Designing a minibinder against a Streptomycetaceae ATPase domain

A tryptophan, the bulkiest side chain in the site, sits on a strand of our target, a histidine kinase/HSP90-like ATPase domain-containing protein from Streptomycetaceae. Facing it is a helical minibinder of 89 residues.

The target: MYVSEQQAGPPVAVCGFYLAPRKAGFVLHMSASKGNLREMRHHLYEVVTAAGLSVETAESAQLVASELVGNAVRACGPWVPVVVQLSLGEGDIQLQVHDPHRDALPMRQELSPDNAEEVSGRGLWILDAVAPGWIVETTPLGKQVTCSLPRQPTS

The starting binder: DDDDEELREALLAIAEALGGEEPPSFLEDLRDIVKDLPRELRSQALFFAYVAAKLNPELSPETILEMVRAFIEFKEAAIEEAREEEEEQ

Here is the predicted structure of the unmutated complex.
Amino acid sequence: MYVSEQQAGPPVAVCGFYLAPRKAGFVLHMSASKGNLREMRHHLYEVVTAAGLSVETAESAQLVASELVGNAVRACGPWVPVVVQLSLGEGDIQLQVHDPHRDALPMRQELSPDNAEEVSGRGLWILDAVAPGWIVETTPLGKQVTCSLPRQPTS
Amino acid sequence: DDDDEELREALLAIAEALGGEEPPSFLEDLRDIVKDLPRELRSQALFFAYVAAKLNPELSPETILEMVRAFIEFKEAAIEEAREEEEEQ
């Protein structure tokens, strides 16, 4: 804490936004404000396209991340803390979103006895379309949703 | 009470994420930061600390505390703004 880091973008201290670069991707910690969502989408686009991947792949990442963060805002209110993790591996792109809402997703609760799926809100149809096979796991203090995105657009 | 038990469990989860080596002043400082917050804000702050610790082993405990303080300040400012708008109506 020796230097005021306003210019260097210190962790969340400026606007609740901390981007930790990784060799192939990043980890983004943020409070889900409109401004920070815009910055999140900008960084997703830049990192994916800078890696030589298609614009459609970048836009799919933006869409999925925006939907998952939006779900967290709907459940927990504005400025909810979320973590968005992008991994640009050799295969599909991995996008993970962590949020503090530990309750099972509405789909799991809404899947009591007779409902298999499609009881969830409109946000989850996007995940089924863009990242089929997405996974949700409860963590000690929240949950994480993992999405695998194809490197090419789905026909 | 149940709130104290939830706080203790969250602090233990954060200590585990840190590898169990920094329990002294870090966890006590974190407890002091969050203990008087409304339950939802406290839970969100502890979540933030947990994921920061788990995903960023190179971050110092002090940096994690600063991230938590900044989140709380940011959220509290947003809550105050919303309350002021209601009073203007």

Every structure here, and every gain, loss or tie, is a computed estimate rather than a measurement. Each design is made from, and compared with, the best so far, called the working design. Substitutions are always in the binder.

1. With L to A at position 46, F to V at position 47 and V to T at position 51, is binding tighter or looser? Much looser, by prediction. These helix 3 residues originally meet the target's hydrophobic surface: L46 brushes L141, F47 lies against P81, H98, D99, P100 and L141, and V51 covers V83. The variant has no reliable pose, and we cannot single out a culprit.

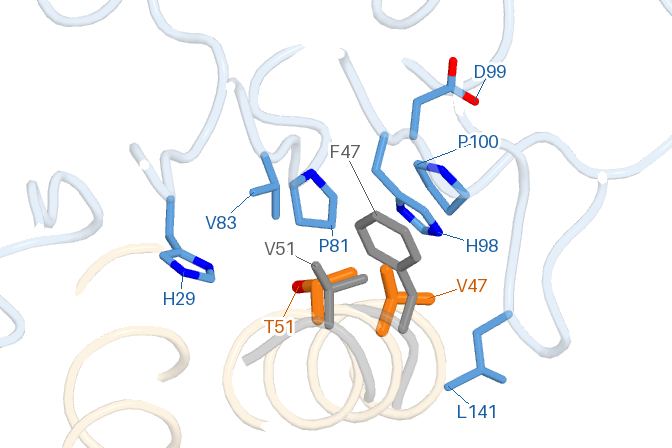
F to V at position 47 and V to T at position 51 near target P81, V83 and L141, with old side chains gray, new ones orange and target residues blue. The close-ups each come from a single predicted structure, whose polar contacts are dashed; some don't hold up in repeat predictions, and the text doesn't count them.

2. How does F to A at position 47, alone, change affinity? It lowers predicted affinity sharply, and no dependable pose emerges. The ring bridges the target's strands and its P100 and L141 loops, and alanine presumably offers nothing in exchange for that packing.

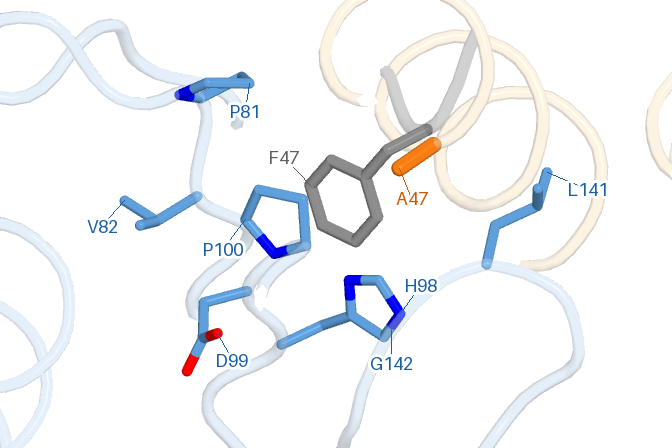
F to A at position 47, with target P81, H98, P100 and L141.

3. Suppose we introduce L to Y at position 46, F to I at position 48 and A to T at position 70: what happens? Predicted binding stays put. Y46 packs more fully on target L141 and T70 adds target V14 to A13, while I48 keeps target P81 but loses H29. Gains and losses may cancel, and the starting binder remains the working design.

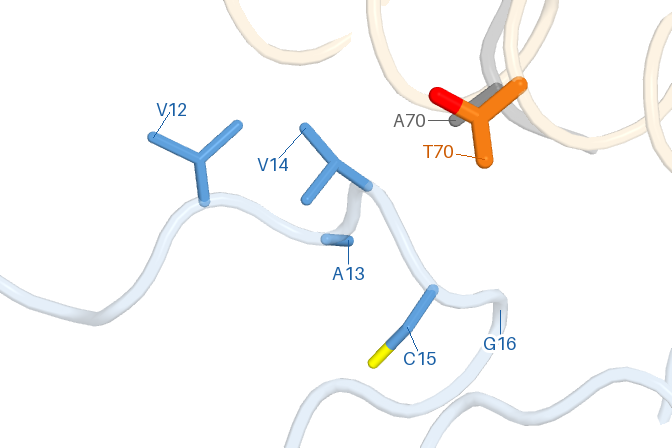
A to T at position 70, with target A13, V14 and C15.

4. Is the interaction likely to be reinforced by F to N at position 47? No, it is predicted to be badly undermined. An amide probably makes poor cover for the target's prolines and L141, and with no trustworthy pose we see no compensating hydrogen bond.

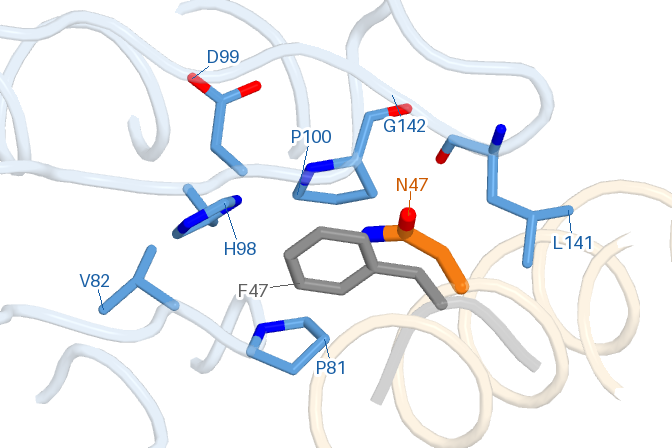
F to N at position 47, with target P81, P100 and L141.

5. Does L to I at position 55 give a tighter or a looser binder? Neither; computed affinity roughly matches the working design, which stands. This helix 3 residue keeps its backbone hydrogen bond to target R22 and its packing on V27, trading H98 for Q85. Elsewhere, binder I14 slips off target L141.

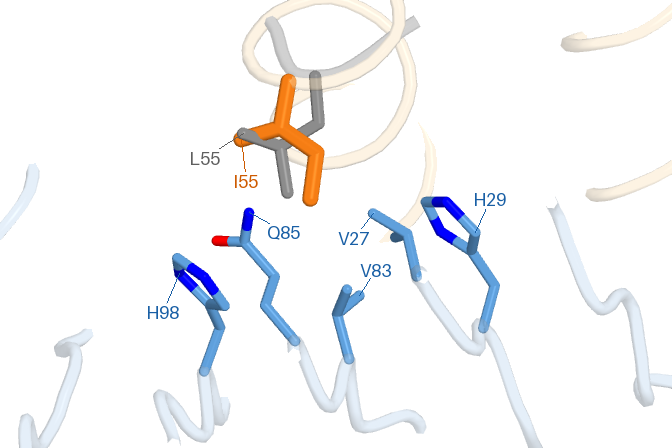
L to I at position 55, with target V27, Q85 and H98.

6. What does Q to L at position 44 do to affinity? The model lowers it. Glutamine, in helix 3, rests on target P81 and P100; leucine keeps only P81, and the binder shifts on the target. Extra hydrophobicity seems no guarantee of a better fit.

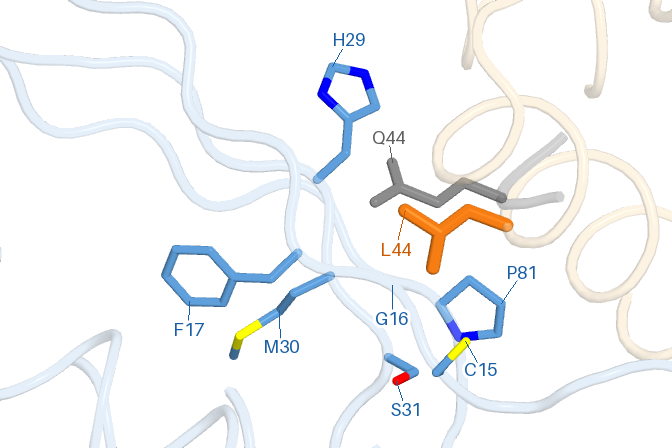
Q to L at position 44, the old binder laid onto the new pose, with target H29, S31 and P81.

7. If we make A to L at position 52, what happens to binding? It is predicted to increase greatly. Alanine hardly reaches target H29, whereas leucine packs against it. Binder V51 now meets H29 too, and L55 gains target V83. The longer side chain probably fills a gap between helix 3 and the target's strands. This becomes the working design.

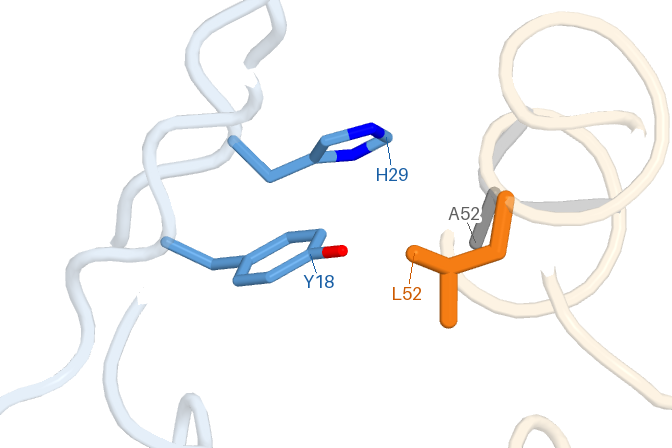
A to L at position 52, with target Y18 and H29.

8. With L52 in place, is L to I at position 55 likely to reinforce the interaction? No, the prediction is far weaker binding. Leucine now lies against target V27, V83 and H98; isoleucine keeps only V27 and the backbone bond to R22. The same substitution is neutral in design 5, so branching near the backbone may be costly only once the neighbourhood packs more closely.

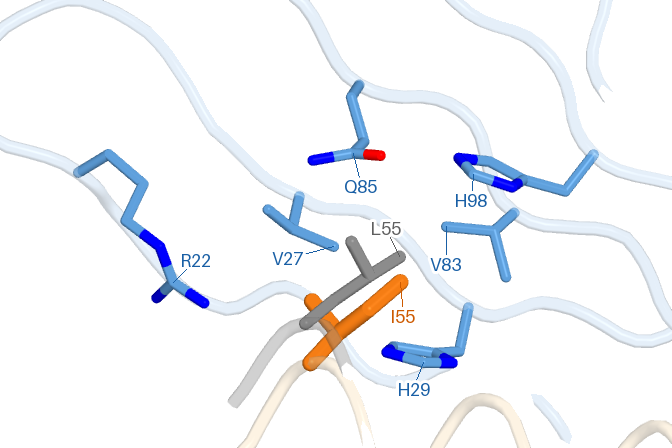
L to I at position 55, with target R22, V27, V83 and H98.

9. Tighter or looser, with A to M at position 13, Q to I at position 44 and F to I at position 74? Far looser, as modelled. M13, in helix 1, still meets target P140, and I44 adds target P100 to P81. But in helix 4, I74 gives up the ring's contacts with target C15, S31 and W79 for A13. That loss is a plausible cause, though it is not tested alone.

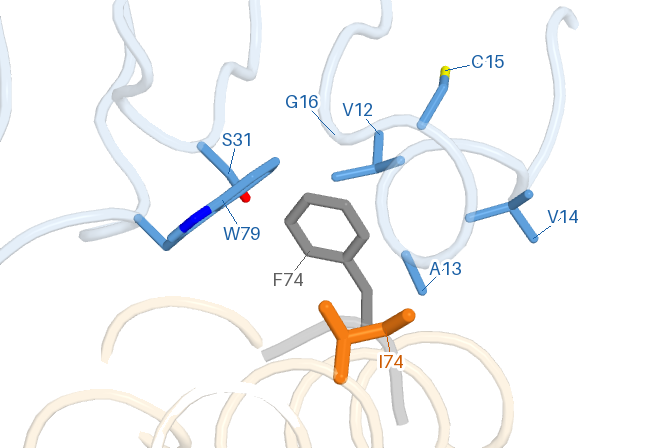
F to I at position 74, with target A13, C15, S31 and W79.

10. How does N to T at position 56 change affinity? It raises the computed affinity, and we carry it forward. In the loop after helix 3, asparagine hydrogen-bonds to target R22 and H29, while threonine only grazes Y18, A20, R22, V27 and H29. Binder L55 also loses target V27. These contacts do not explain the gain.

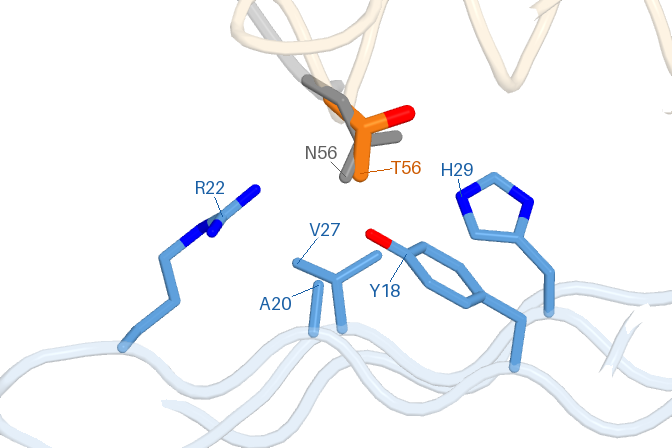
N to T at position 56, with target Y18, R22 and H29.

11. Say we introduce S to P at position 25: what follows? Predicted binding holds level. Neither residue at this helix 2 position makes lasting contact with the target, and the working design keeps serine.

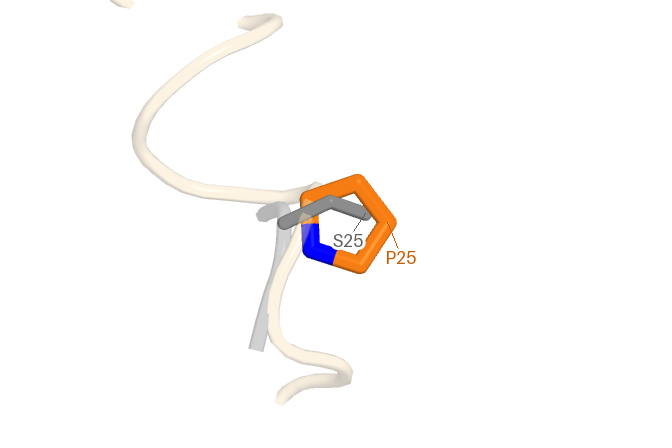
S to P at position 25, with no target residue near enough to draw.

12. Is A to V at position 53 likely to strengthen the interaction? No, it is predicted to leave it as is. Although next to L52 in helix 3, neither alanine nor valine engages the target, so the added bulk likely has nothing there to pack against. Alanine stays.

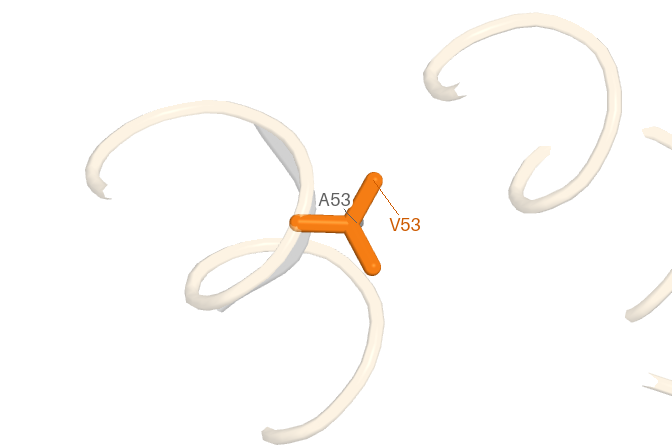
A to V at position 53, with no target residue near enough to draw.

13. Is the variant with A to E at position 70 tighter or looser? Neither, by prediction, and it is set aside. Both side chains only skim target A13 from helix 4, so the new charge apparently finds neither a partner nor an obstacle.

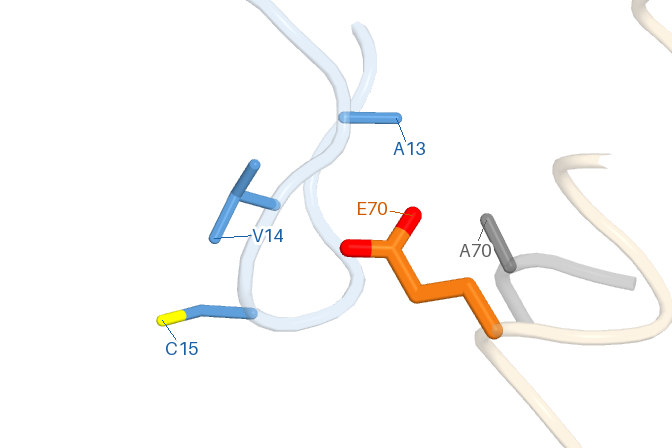
A to E at position 70, with target A13, V14 and C15.

14. What does E to N at position 40 do to affinity? The estimate is about unchanged, so glutamate stays. A faint contact from helix 3 to target C76 disappears, and binder F48 picks up target P81. Position 40 looks peripheral.

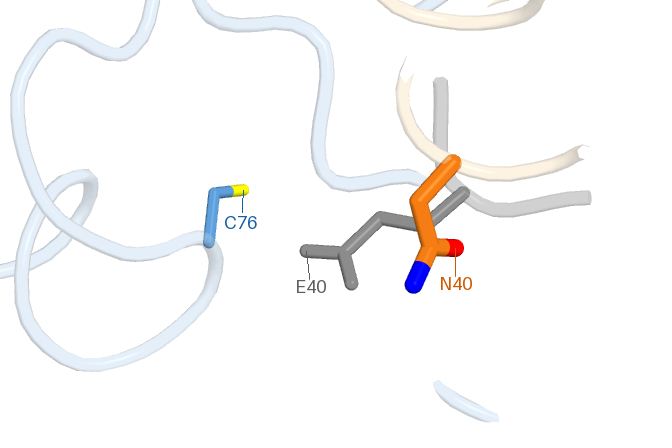
E to N at position 40, with target C76.

15. Suppose we combine E to D at position 40, L to I at position 52 and L to A at position 55: what happens? Predicted binding decreases. D40 leaves target C76, and I52 still packs on H29. A55 keeps the backbone bond to target R22 but loses V83, Q85 and H98. That lost packing is the likeliest cause, though the three are not separated.

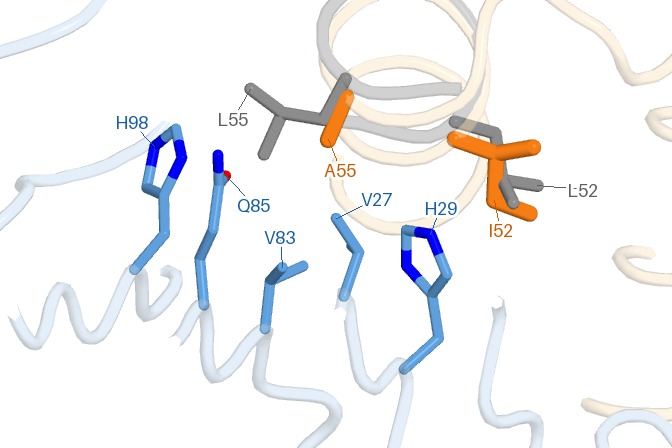
L to A at position 55 and L to I at position 52, with target H29, V83, Q85 and H98.

16. Do A to E at position 70, F to R at position 74 and E to A at position 84 reinforce the interaction? Yes, the model says so, and all three enter the working design. In helix 4, R74 loses target C15 but stays on W79, where arginine can lie against an aromatic ring. E70 brushes target A13 and V14, and position 84 remains out of contact. Binder Q44 gains a hydrogen bond to the target's C76 backbone, F48 meets P81 and F71 meets W79, while binder A13 leaves target P140. E70 alone is neutral in design 13, but we cannot assign the credit further.

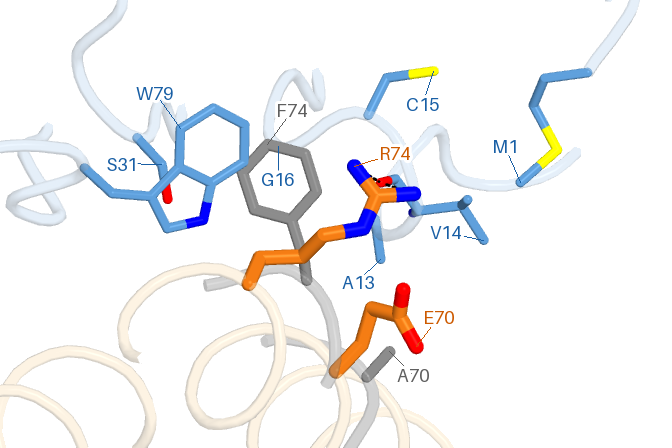
F to R at position 74 and A to E at position 70, with target A13, V14, C15 and W79.

17. Does F to S at position 47 make a tighter or a looser binder? Neither; predicted affinity is about the same, and phenylalanine stays. Serine loses target P81, H98 and D99, but keeps P100 and L141 and hydrogen-bonds to the L141 backbone, while binder V51 reaches target H98. That bond, or the substitutions accumulated since design 2, may offset the missing ring.

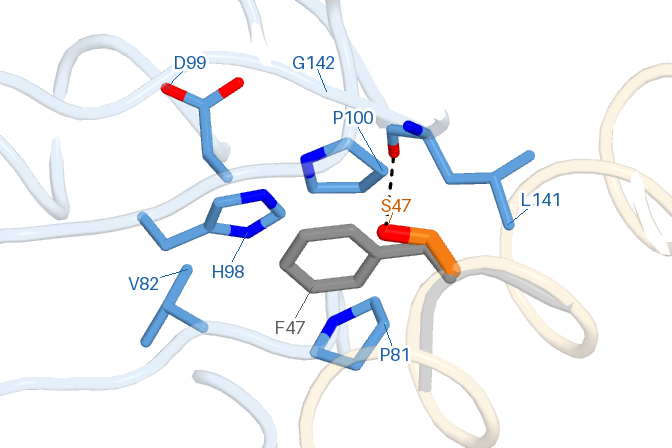
F to S at position 47, with target H98, P100 and L141.

18. How does F to L at position 47 change affinity? Predicted affinity falls steeply, with no credible pose. Leucine is hydrophobic, but may match neither the flat ring's fit from target P81 to L141 nor serine's hydrogen bond. Size alone cannot explain this position.

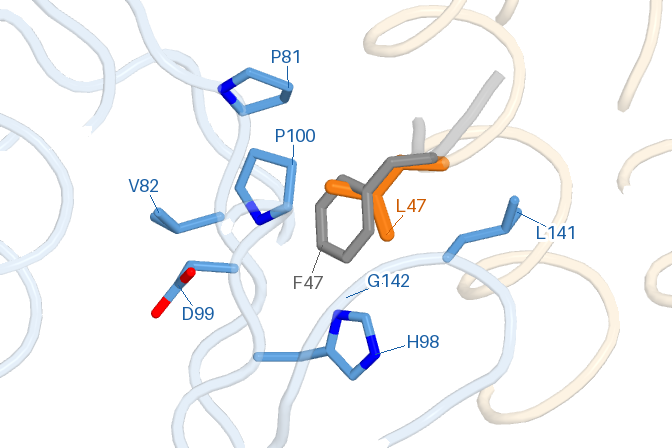
F to L at position 47, with target P81, H98, P100 and L141.

The best overall is design 16, which carries L52, T56, E70, R74 and A84. Its interface is confidently modelled, and it is predicted to bind far better than the start.

Its sequence: DDDDEELREALLAIAEALGGEEPPSFLEDLRDIVKDLPRELRSQALFFAYVLAKLTPELSPETILEMVREFIERKEAAIEEARAEEEEQ

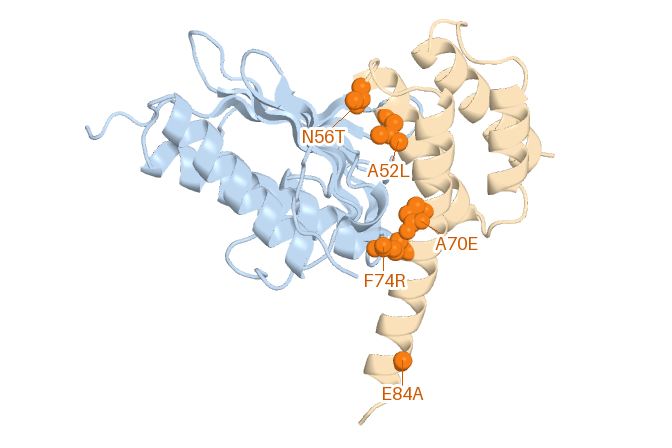
The final complex, with the target pale blue, the binder pale orange and side chains that differ from the start as orange spheres.

So what does this target want? The predictions favor a helix 3 that packs closely against its strands and loops: phenylalanine at 47 across target P81, P100 and L141, valine at 51 and leucine at 52 on H29, and leucine at 55 on V83 and H98. Leucine at 52 brings the largest gain. They prefer glutamine to leucine at 44, and threonine to asparagine at 56, where the final model shows a hydrogen bond to target H29.

Around this core, binder A10, I14 and Y50 cover target L141, and E58 forms a salt bridge with target R22. Binder F71, R74, K75 and A78 surround target W79, with arginine at 74 favored only as part of a combination. Positions 25, 40, 53 and 70 tolerate the single substitutions tried.

The predictions argue against alanine, asparagine or leucine at 47, where serine is the only tolerated replacement seen, and against isoleucine at 55 once L52 is present. Valine at 47, alanine at 55 and isoleucine at 74 are suspect, though each appears only alongside other substitutions.